Student: The target is a chorismate mutase from Methyloceanibacter, with this sequence: MATRAAQNCESMDDVRVEIDRIDEQMVDLICERFAYVDRAWQLKKSPADATVPWRIQQVIDKVRARAQKNNLPPELVEALWRQMIGWFIQYEEENLRKESKE

The starting design is a 94-residue minibinder: SNPILEEMRRLVDELSRVLNRLAQAIEVEAAGQGPEAVEGGETSAELIRKAREIVARLRELLPQAPPGYQVVYRVIINHQEMILERLEERAAAN

In silico complex, binder last:
Amino acid sequence: MATRAAQNCESMDDVRVEIDRIDEQMVDLICERFAYVDRAWQLKKSPADATVPWRIQQVIDKVRARAQKNNLPPELVEALWRQMIGWFIQYEEENLRKESKE
Amino acid sequence: SNPILEEMRRLVDELSRVLNRLAQAIEVEAAGQGPEAVEGGETSAELIRKAREIVARLRELLPQAPPGYQVVYRVIINHQEMILERLEERAAAN
Repeated sequence: MATRAAQNCESMDDVRVEIDRIDEQMVDLICERFAYVDRAWQLKKSPADATVPWRIQQVIDKVRARAQKNNLPPELVEALWRQMIGWFIQYEEENLRKESKE
Repeated sequence: SNPILEEMRRLVDELSRVLNRLAQAIEVEAAGQGPEAVEGGETSAELIRKAREIVARLRELLPQAPPGYQVVYRVIINHQEMILERLEERAAAN
């Protein structure tokens, strides 16, 4: 029942149990992130707010720096975040086309 | 140290700076101001050309990178190009 540290896993089943737990937590965090990003899009007032390169760069710099500190390849983390950011921009653009002006 | 990866990292960083300046140039031009109001003094048209040259160079280098890095850099380049495309559309709307 207690979580097992990676160095203490004695079988592939031990490893898979912990990976499955982490994957659930990652999805929960992604959902929470999207809720805040979705709210930010609702607060936007103009087309100039839609794609903000300086803010995207700021986010990428932060996640790369955290990856570096934890010995995770920064390029991997950058690619993951760019995929999420890019998908969400397209998702919100589609939703704006569908919504009535209120 | 892999010189292909080093060059690709430099180009990605440069493209990020060019995209930021491009967004500023578009805003300045929409307000009717000249390129002197933008850091570097470049027009949106000049910055678009520079950005496209960098994307082209990155895509030329991509197949020379180690396979695992090809996967991650393809995502990075595709995303930067998507941003560029959105900015090109905004520039054309001026």

Where do they meet?

Tutor: On a mostly helical surface of the target, spanning A48 to R64 and E75 to E93. The binder's first helix faces target P53, Q57 and R64, and its third helix lies along target E75 to E93 while also reaching T51, P53 and I56. Every structure and outcome here reflects how a prediction model sees the interface, with no lab measurement behind it. Each variant is compared with the reference, the best design up to that point.

Student: Does N20Y in the binder confer improved recognition of the target?

Tutor: No, predicted recognition worsens. N20, in the first helix, only grazes target P53 and W54. Tyrosine packs against W54 but loses touch with P53, so its large, flat ring may fit this spot poorly.

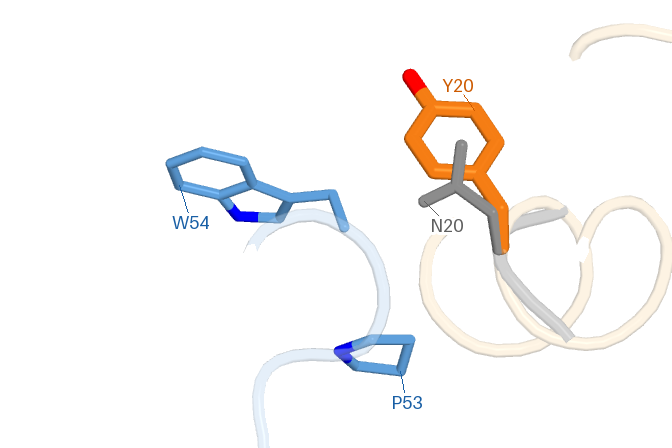
N20Y beside target P53 and W54, with the old side chain gray, the new one orange and the target's residues blue. In every panel, a dashed line is a polar contact in that particular model; a bond that most other predictions lack is treated as absent in the text.

Student: How does V72I+M82L compare with the reference?

Tutor: It probably matches it. Both positions are in the binder's third helix. I72 keeps valine's contact with target E75 but loses L76 and A79, and L82 keeps methionine's with G86 and Q90 but loses I89. Binder R90 also gives up its hydrogen bond to the target's T51 backbone. These conservative hydrophobic swaps seem tolerated as a pair, despite the sparser contacts.

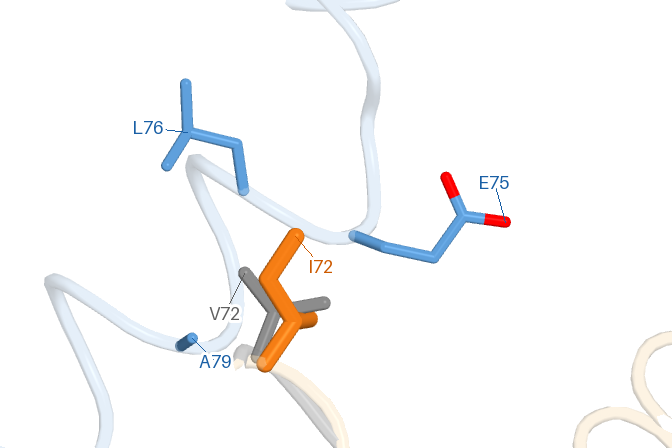
V72I with target E75, L76 and A79.

Student: Is R90A expected to be affinity-enhancing or affinity-reducing?

Tutor: Expected to be neither. Binder R90, late in the third helix, hydrogen-bonds to the backbone of T51 in a target loop. Alanine makes no lasting contact, which suggests that this peripheral bond contributes little.

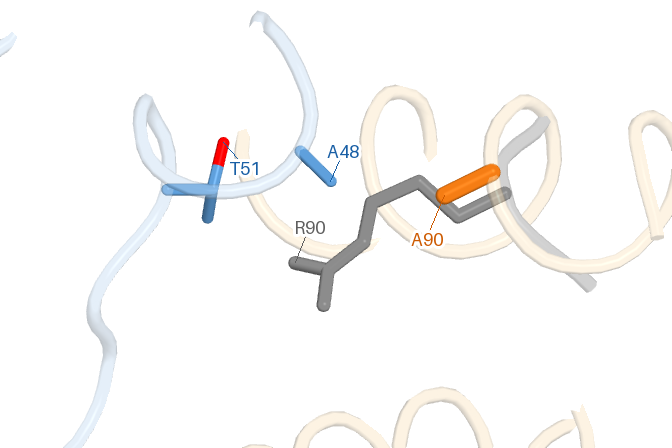
R90A near target A48 and T51.

Student: With H79Y, would you call the result a stronger or weaker binder?

Tutor: Much weaker, by prediction. Binder H79, midway along the third helix, hydrogen-bonds to target R82 and rests against both it and I85. With tyrosine, the model cannot place the binder reliably. The longer ring may be too bulky for this central position.

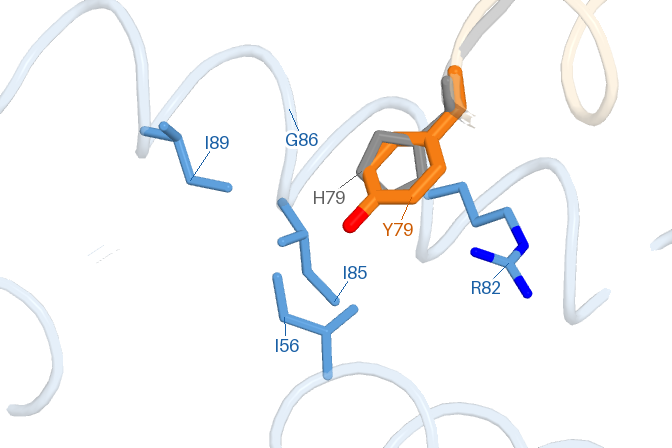
H79Y among target I56, R82, I85, G86 and I89.

Student: Does R90Y improve recognition?

Tutor: No; predicted recognition is unaffected. The hydrogen bond to target T51 gives way to glancing contacts with A50, T51 and E93, and binder E89 gains a salt bridge to target R97. With alanine and tyrosine both tolerated, binder position 90 looks permissive.

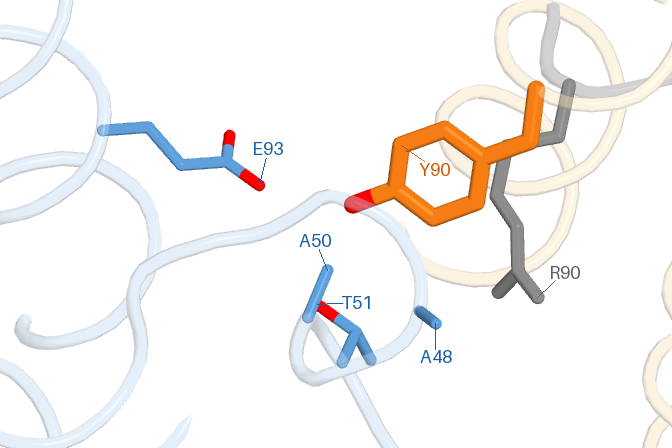
R90Y near target A48, A50, T51 and E93.

Student: Evaluate N20I against the reference.

Tutor: It probably outperforms it, and becomes the new reference. Where asparagine only skimmed target P53 and W54, isoleucine packs against both and against Q57. Proline and tryptophan offer a nonpolar surface, and a compact, branched side chain seems to suit it better than either the polar amide or tyrosine's ring.

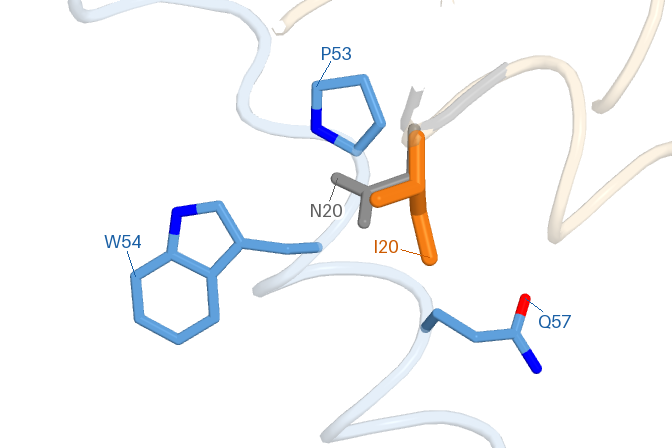
N20I with target P53, W54 and Q57.

Student: Should Y69N+V72H enhance or reduce affinity?

Tutor: It is expected to reduce it sharply. Early in the binder's third helix, Y69 leans on target E75, and V72 on E75, L76 and A79. The variant has no dependable binding arrangement. Making both side chains more polar plausibly undermines the packing at this end, though either edit could be responsible.

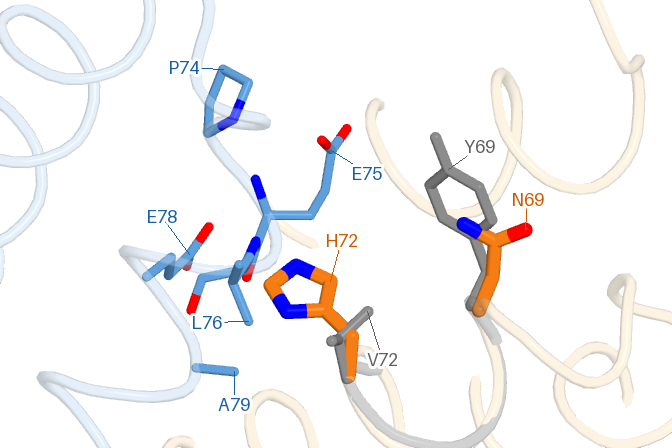
Y69N+V72H laid onto the earlier design's pose, with target P74, E75, L76, E78 and A79.

Student: Would V75L make a stronger or weaker binder?

Tutor: A far weaker one, in the prediction. In the third helix, valine and leucine both sit against target A79 and Q83, so the contacts don't explain the drop. One possibility is that the helices approach too closely here for the longer side chain.

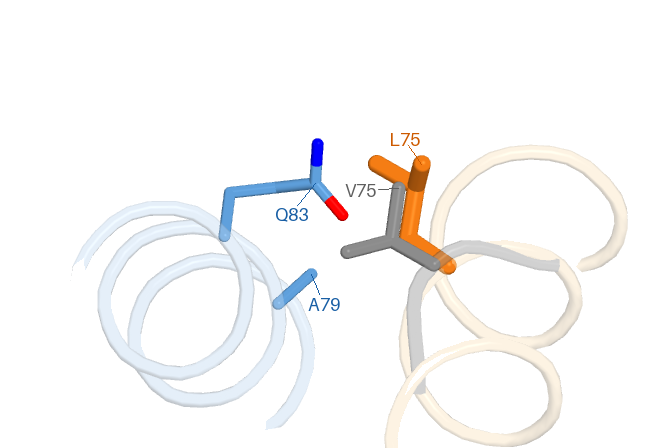
V75L against target A79 and Q83.

Student: Does I76A give better recognition of the target?

Tutor: No, predicted recognition worsens greatly. Binder I76, next along that helix, nestles against target E78, A79 and R82, where even the charged residues offer nonpolar stems to pack on. With alanine, the model finds no convincing placement. Removing so much side chain probably leaves a gap in the heart of the interface.

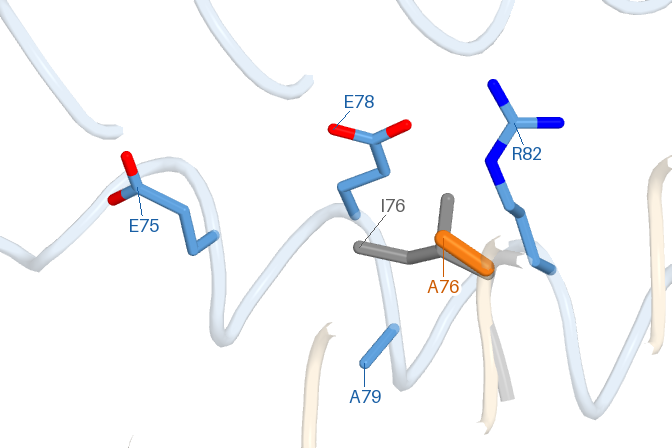
I76A with target E75, E78, A79 and R82.

Student: How does E27D+M82F fare against the reference?

Tutor: It probably outperforms it, and both edits join N20I in the new reference. Binder position 27, in the first helix, makes no consistent target contact as either acid. F82 keeps methionine's packing on target I89 and Q90 but drops G86, and binder H79 loses contact with target I85. A rigid aromatic ring may cover the nonpolar I89 better, but the contacts show no obvious gain, and neither edit appears alone to settle the credit.

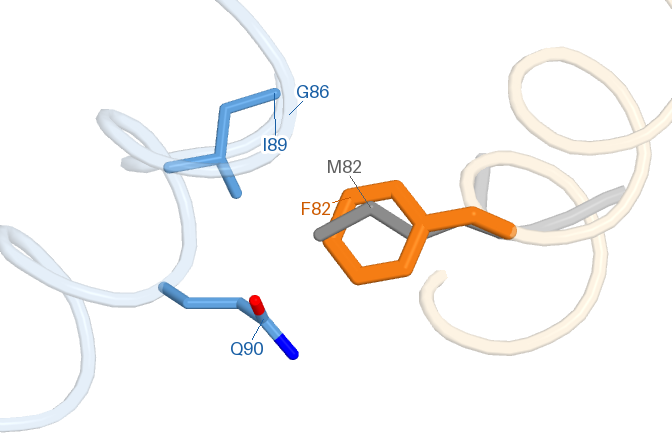
M82F with target G86, I89 and Q90.

Student: Is I76F+F82V expected to enhance or reduce affinity?

Tutor: Expected to reduce it severely. In the reference, binder I76 meets target E78, A79 and R82, and binder F82 meets I89 and Q90. The variant's position on the target becomes uncertain. A ring may crowd the first spot, or valine may fall short at the second; the pair can't tell us which.

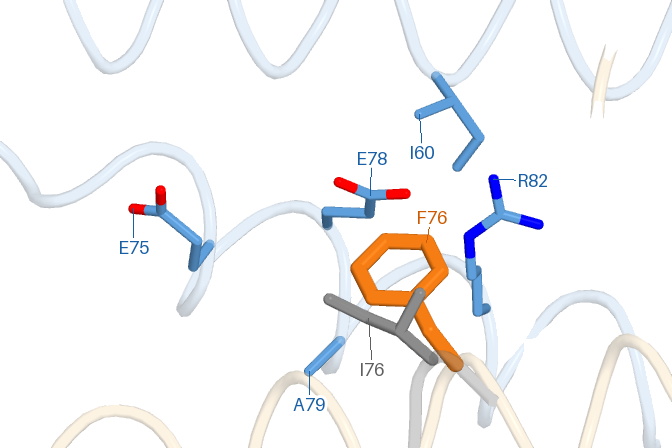
I76F in the variant laid onto the earlier design's pose, with target I60, E75, E78, A79 and R82.

Student: And with H79E, stronger or weaker?

Tutor: Neither; predicted binding is comparable to before, so histidine stays. Glutamate loses the hydrogen bond to target R82 but still packs there and adds Q83. New contacts also join binder Q80 to target R82, binder F82 to target G86, and binder I83 to target T51. An acid beside arginine is chemically reasonable, although no salt bridge appears. Given the tyrosine result, size may matter more here than that hydrogen bond.

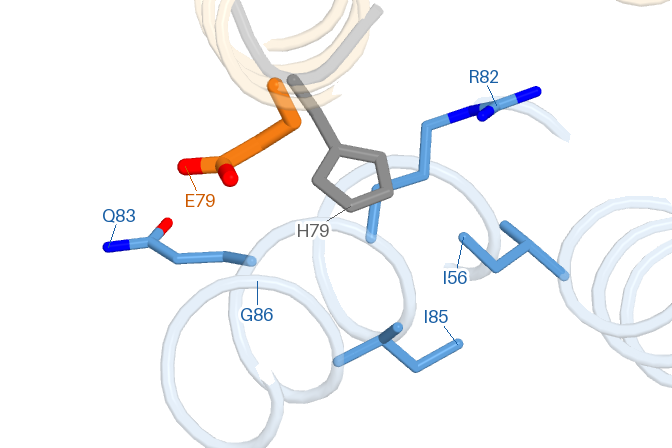
H79E among target I56, R82, Q83, I85 and G86.

Student: Does R9K+Y73E confer improved recognition?

Tutor: No, recognition is predicted to be far worse. Binder R9, in the first helix, forms a salt bridge with target E78 and lies against R64 despite their like charges. Binder Y73 rests on target E75. The variant yields no trustworthy complex. Lysine keeps the charge but may not reproduce arginine's geometry, while E73 could be repelled by target E75. Either or both may contribute.

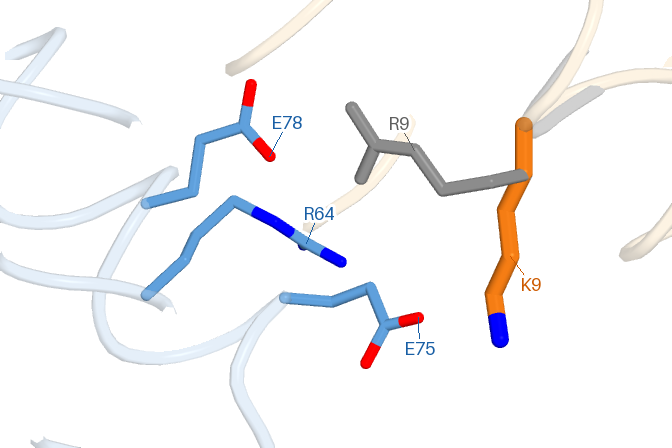
R9K in the variant laid onto the earlier design's pose, with target R64, E75 and E78.

Student: Assess L19N relative to the reference.

Tutor: It probably underperforms by a wide margin. Binder L19, in the first helix, only brushes target P53, yet with asparagine the model no longer settles on a binding mode. So slight a contact hardly explains this. Asparagine is poor at forming helices and might disturb the binder's own structure.

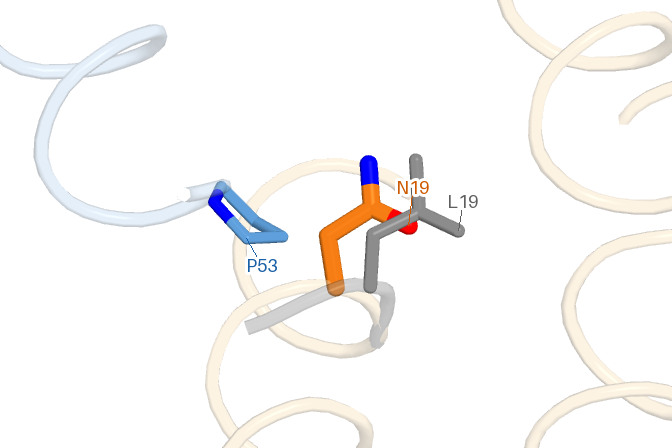
L19N laid onto the earlier design's pose, near target P53.

Student: Would you expect I83F to be affinity-enhancing or affinity-reducing?

Tutor: Strongly reducing, the prediction says. Binder I83, in the third helix, packs against target I56, a natural hydrophobic pairing. With phenylalanine, no reliable complex emerges. As both side chains are nonpolar, size or shape is the likelier problem.

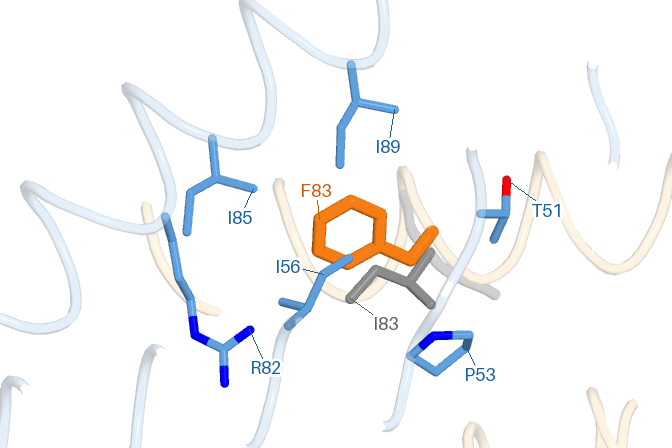
I83F among target T51, P53, I56, R82, I85 and I89.

Student: If A23V+L87V were made, would binding be stronger or weaker?

Tutor: Predicted to be weaker. Binder A23 and L87 meet target P53 from the first and third helices respectively. V23 keeps that contact, but the shorter V87 hardly reaches it; elsewhere, binder F82 regains target G86. Looser packing around the proline could be the cost, as could valine's lower helix preference at either position.

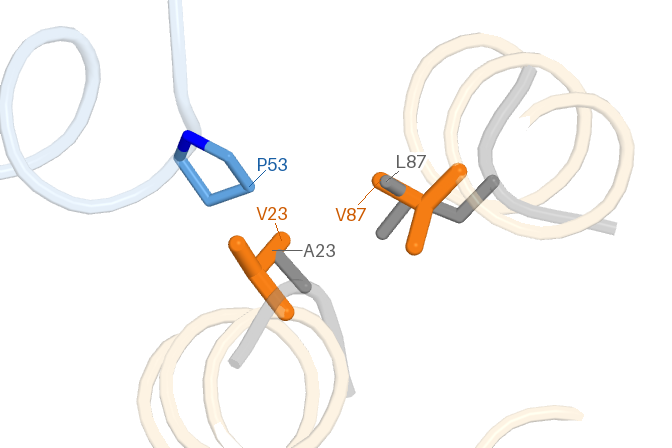
A23V+L87V around target P53.

Student: Is the target better recognized with R9Y+V75A?

Tutor: No, predicted recognition falls steeply, and the binder's placement becomes unreliable. Tyrosine cannot form binder R9's salt bridge to target E78, though it removes the like charge beside R64. Alanine offers less surface than binder V75 to target A79. The two effects can't be separated.

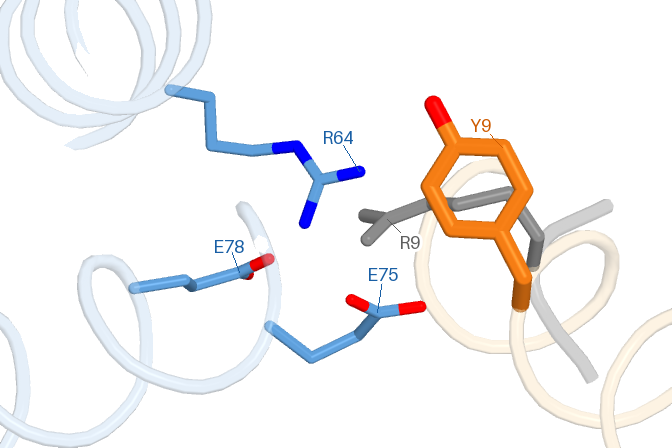
R9Y with target R64, E75 and E78.

Student: How does S16G+L19Q measure up to the reference?

Tutor: It probably matches it, and isn't carried forward. In the first helix, glycine loses S16's hydrogen bond and packing with target Q57, leaving only a light touch. Q19 skims target P53 as leucine did. Binder H79 gains a hydrogen bond to the backbone of target R82, and binder Q80 packs on that arginine, perhaps compensating. Position 19 can therefore be polar, at least in this pairing; glutamine may be tolerated because it is longer and more at home in a helix than asparagine.

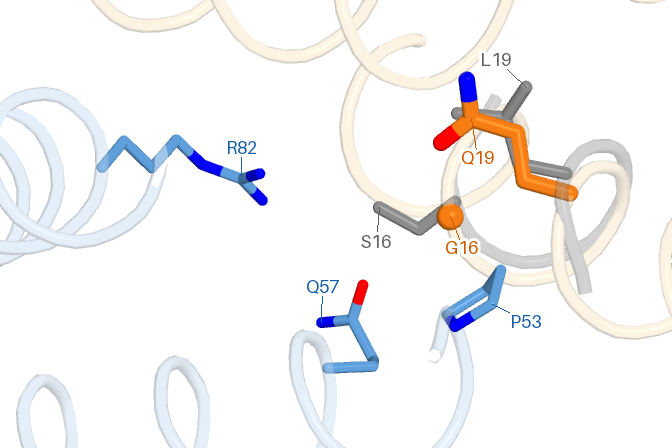
S16G+L19Q with target P53, Q57 and R82.

Student: Which design is best overall?

Tutor: The one carrying N20I+E27D+M82F. It is predicted to be far better than the start, with a confidently modelled interface. Its sequence is: SNPILEEMRRLVDELSRVLIRLAQAIDVEAAGQGPEAVEGGETSAELIRKAREIVARLRELLPQAPPGYQVVYRVIINHQEFILERLEERAAAN

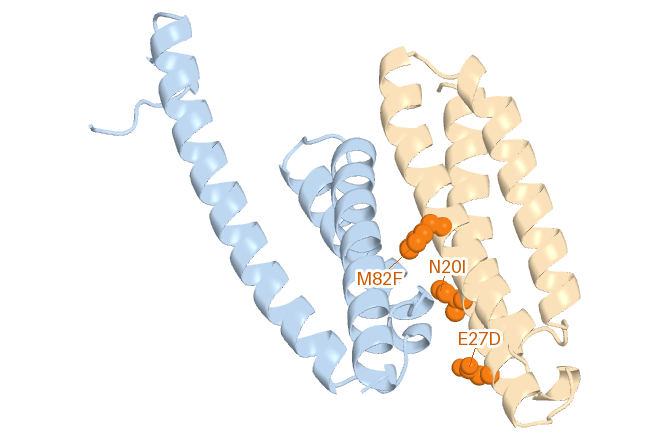
The whole final complex, with the target pale blue, the binder pale orange and the side chains that differ from the start as orange spheres.

Student: What does this target want from a binder?

Tutor: The predictions favor closely fitted hydrophobic packing. On the binder's third helix, that means valine at 75 against target A79, isoleucine at 76 against target E78, A79 and R82, and isoleucine at 83 against target I56. On the first helix, they favor isoleucine at 20 over target P53, W54 and Q57. Phenylalanine at binder 82, facing target I89 and Q90, is favored in the company of D27. Binder 79 accepts histidine or glutamate beside target R82.

The evidence for keeping binder R9 with its salt bridge to target E78, Y69, V72 and Y73 near target E75, and A23 and L87 around target P53 comes only from paired edits. The hydrogen bond from binder R90 looks dispensable, and perhaps that from S16 too.

The predictions disfavor tyrosine at binder 20 or 79, phenylalanine at 83, leucine at 75, alanine at 76 and asparagine at 19. Across the middle of this interface, each side chain seems to need the right size and shape as well as the right chemistry.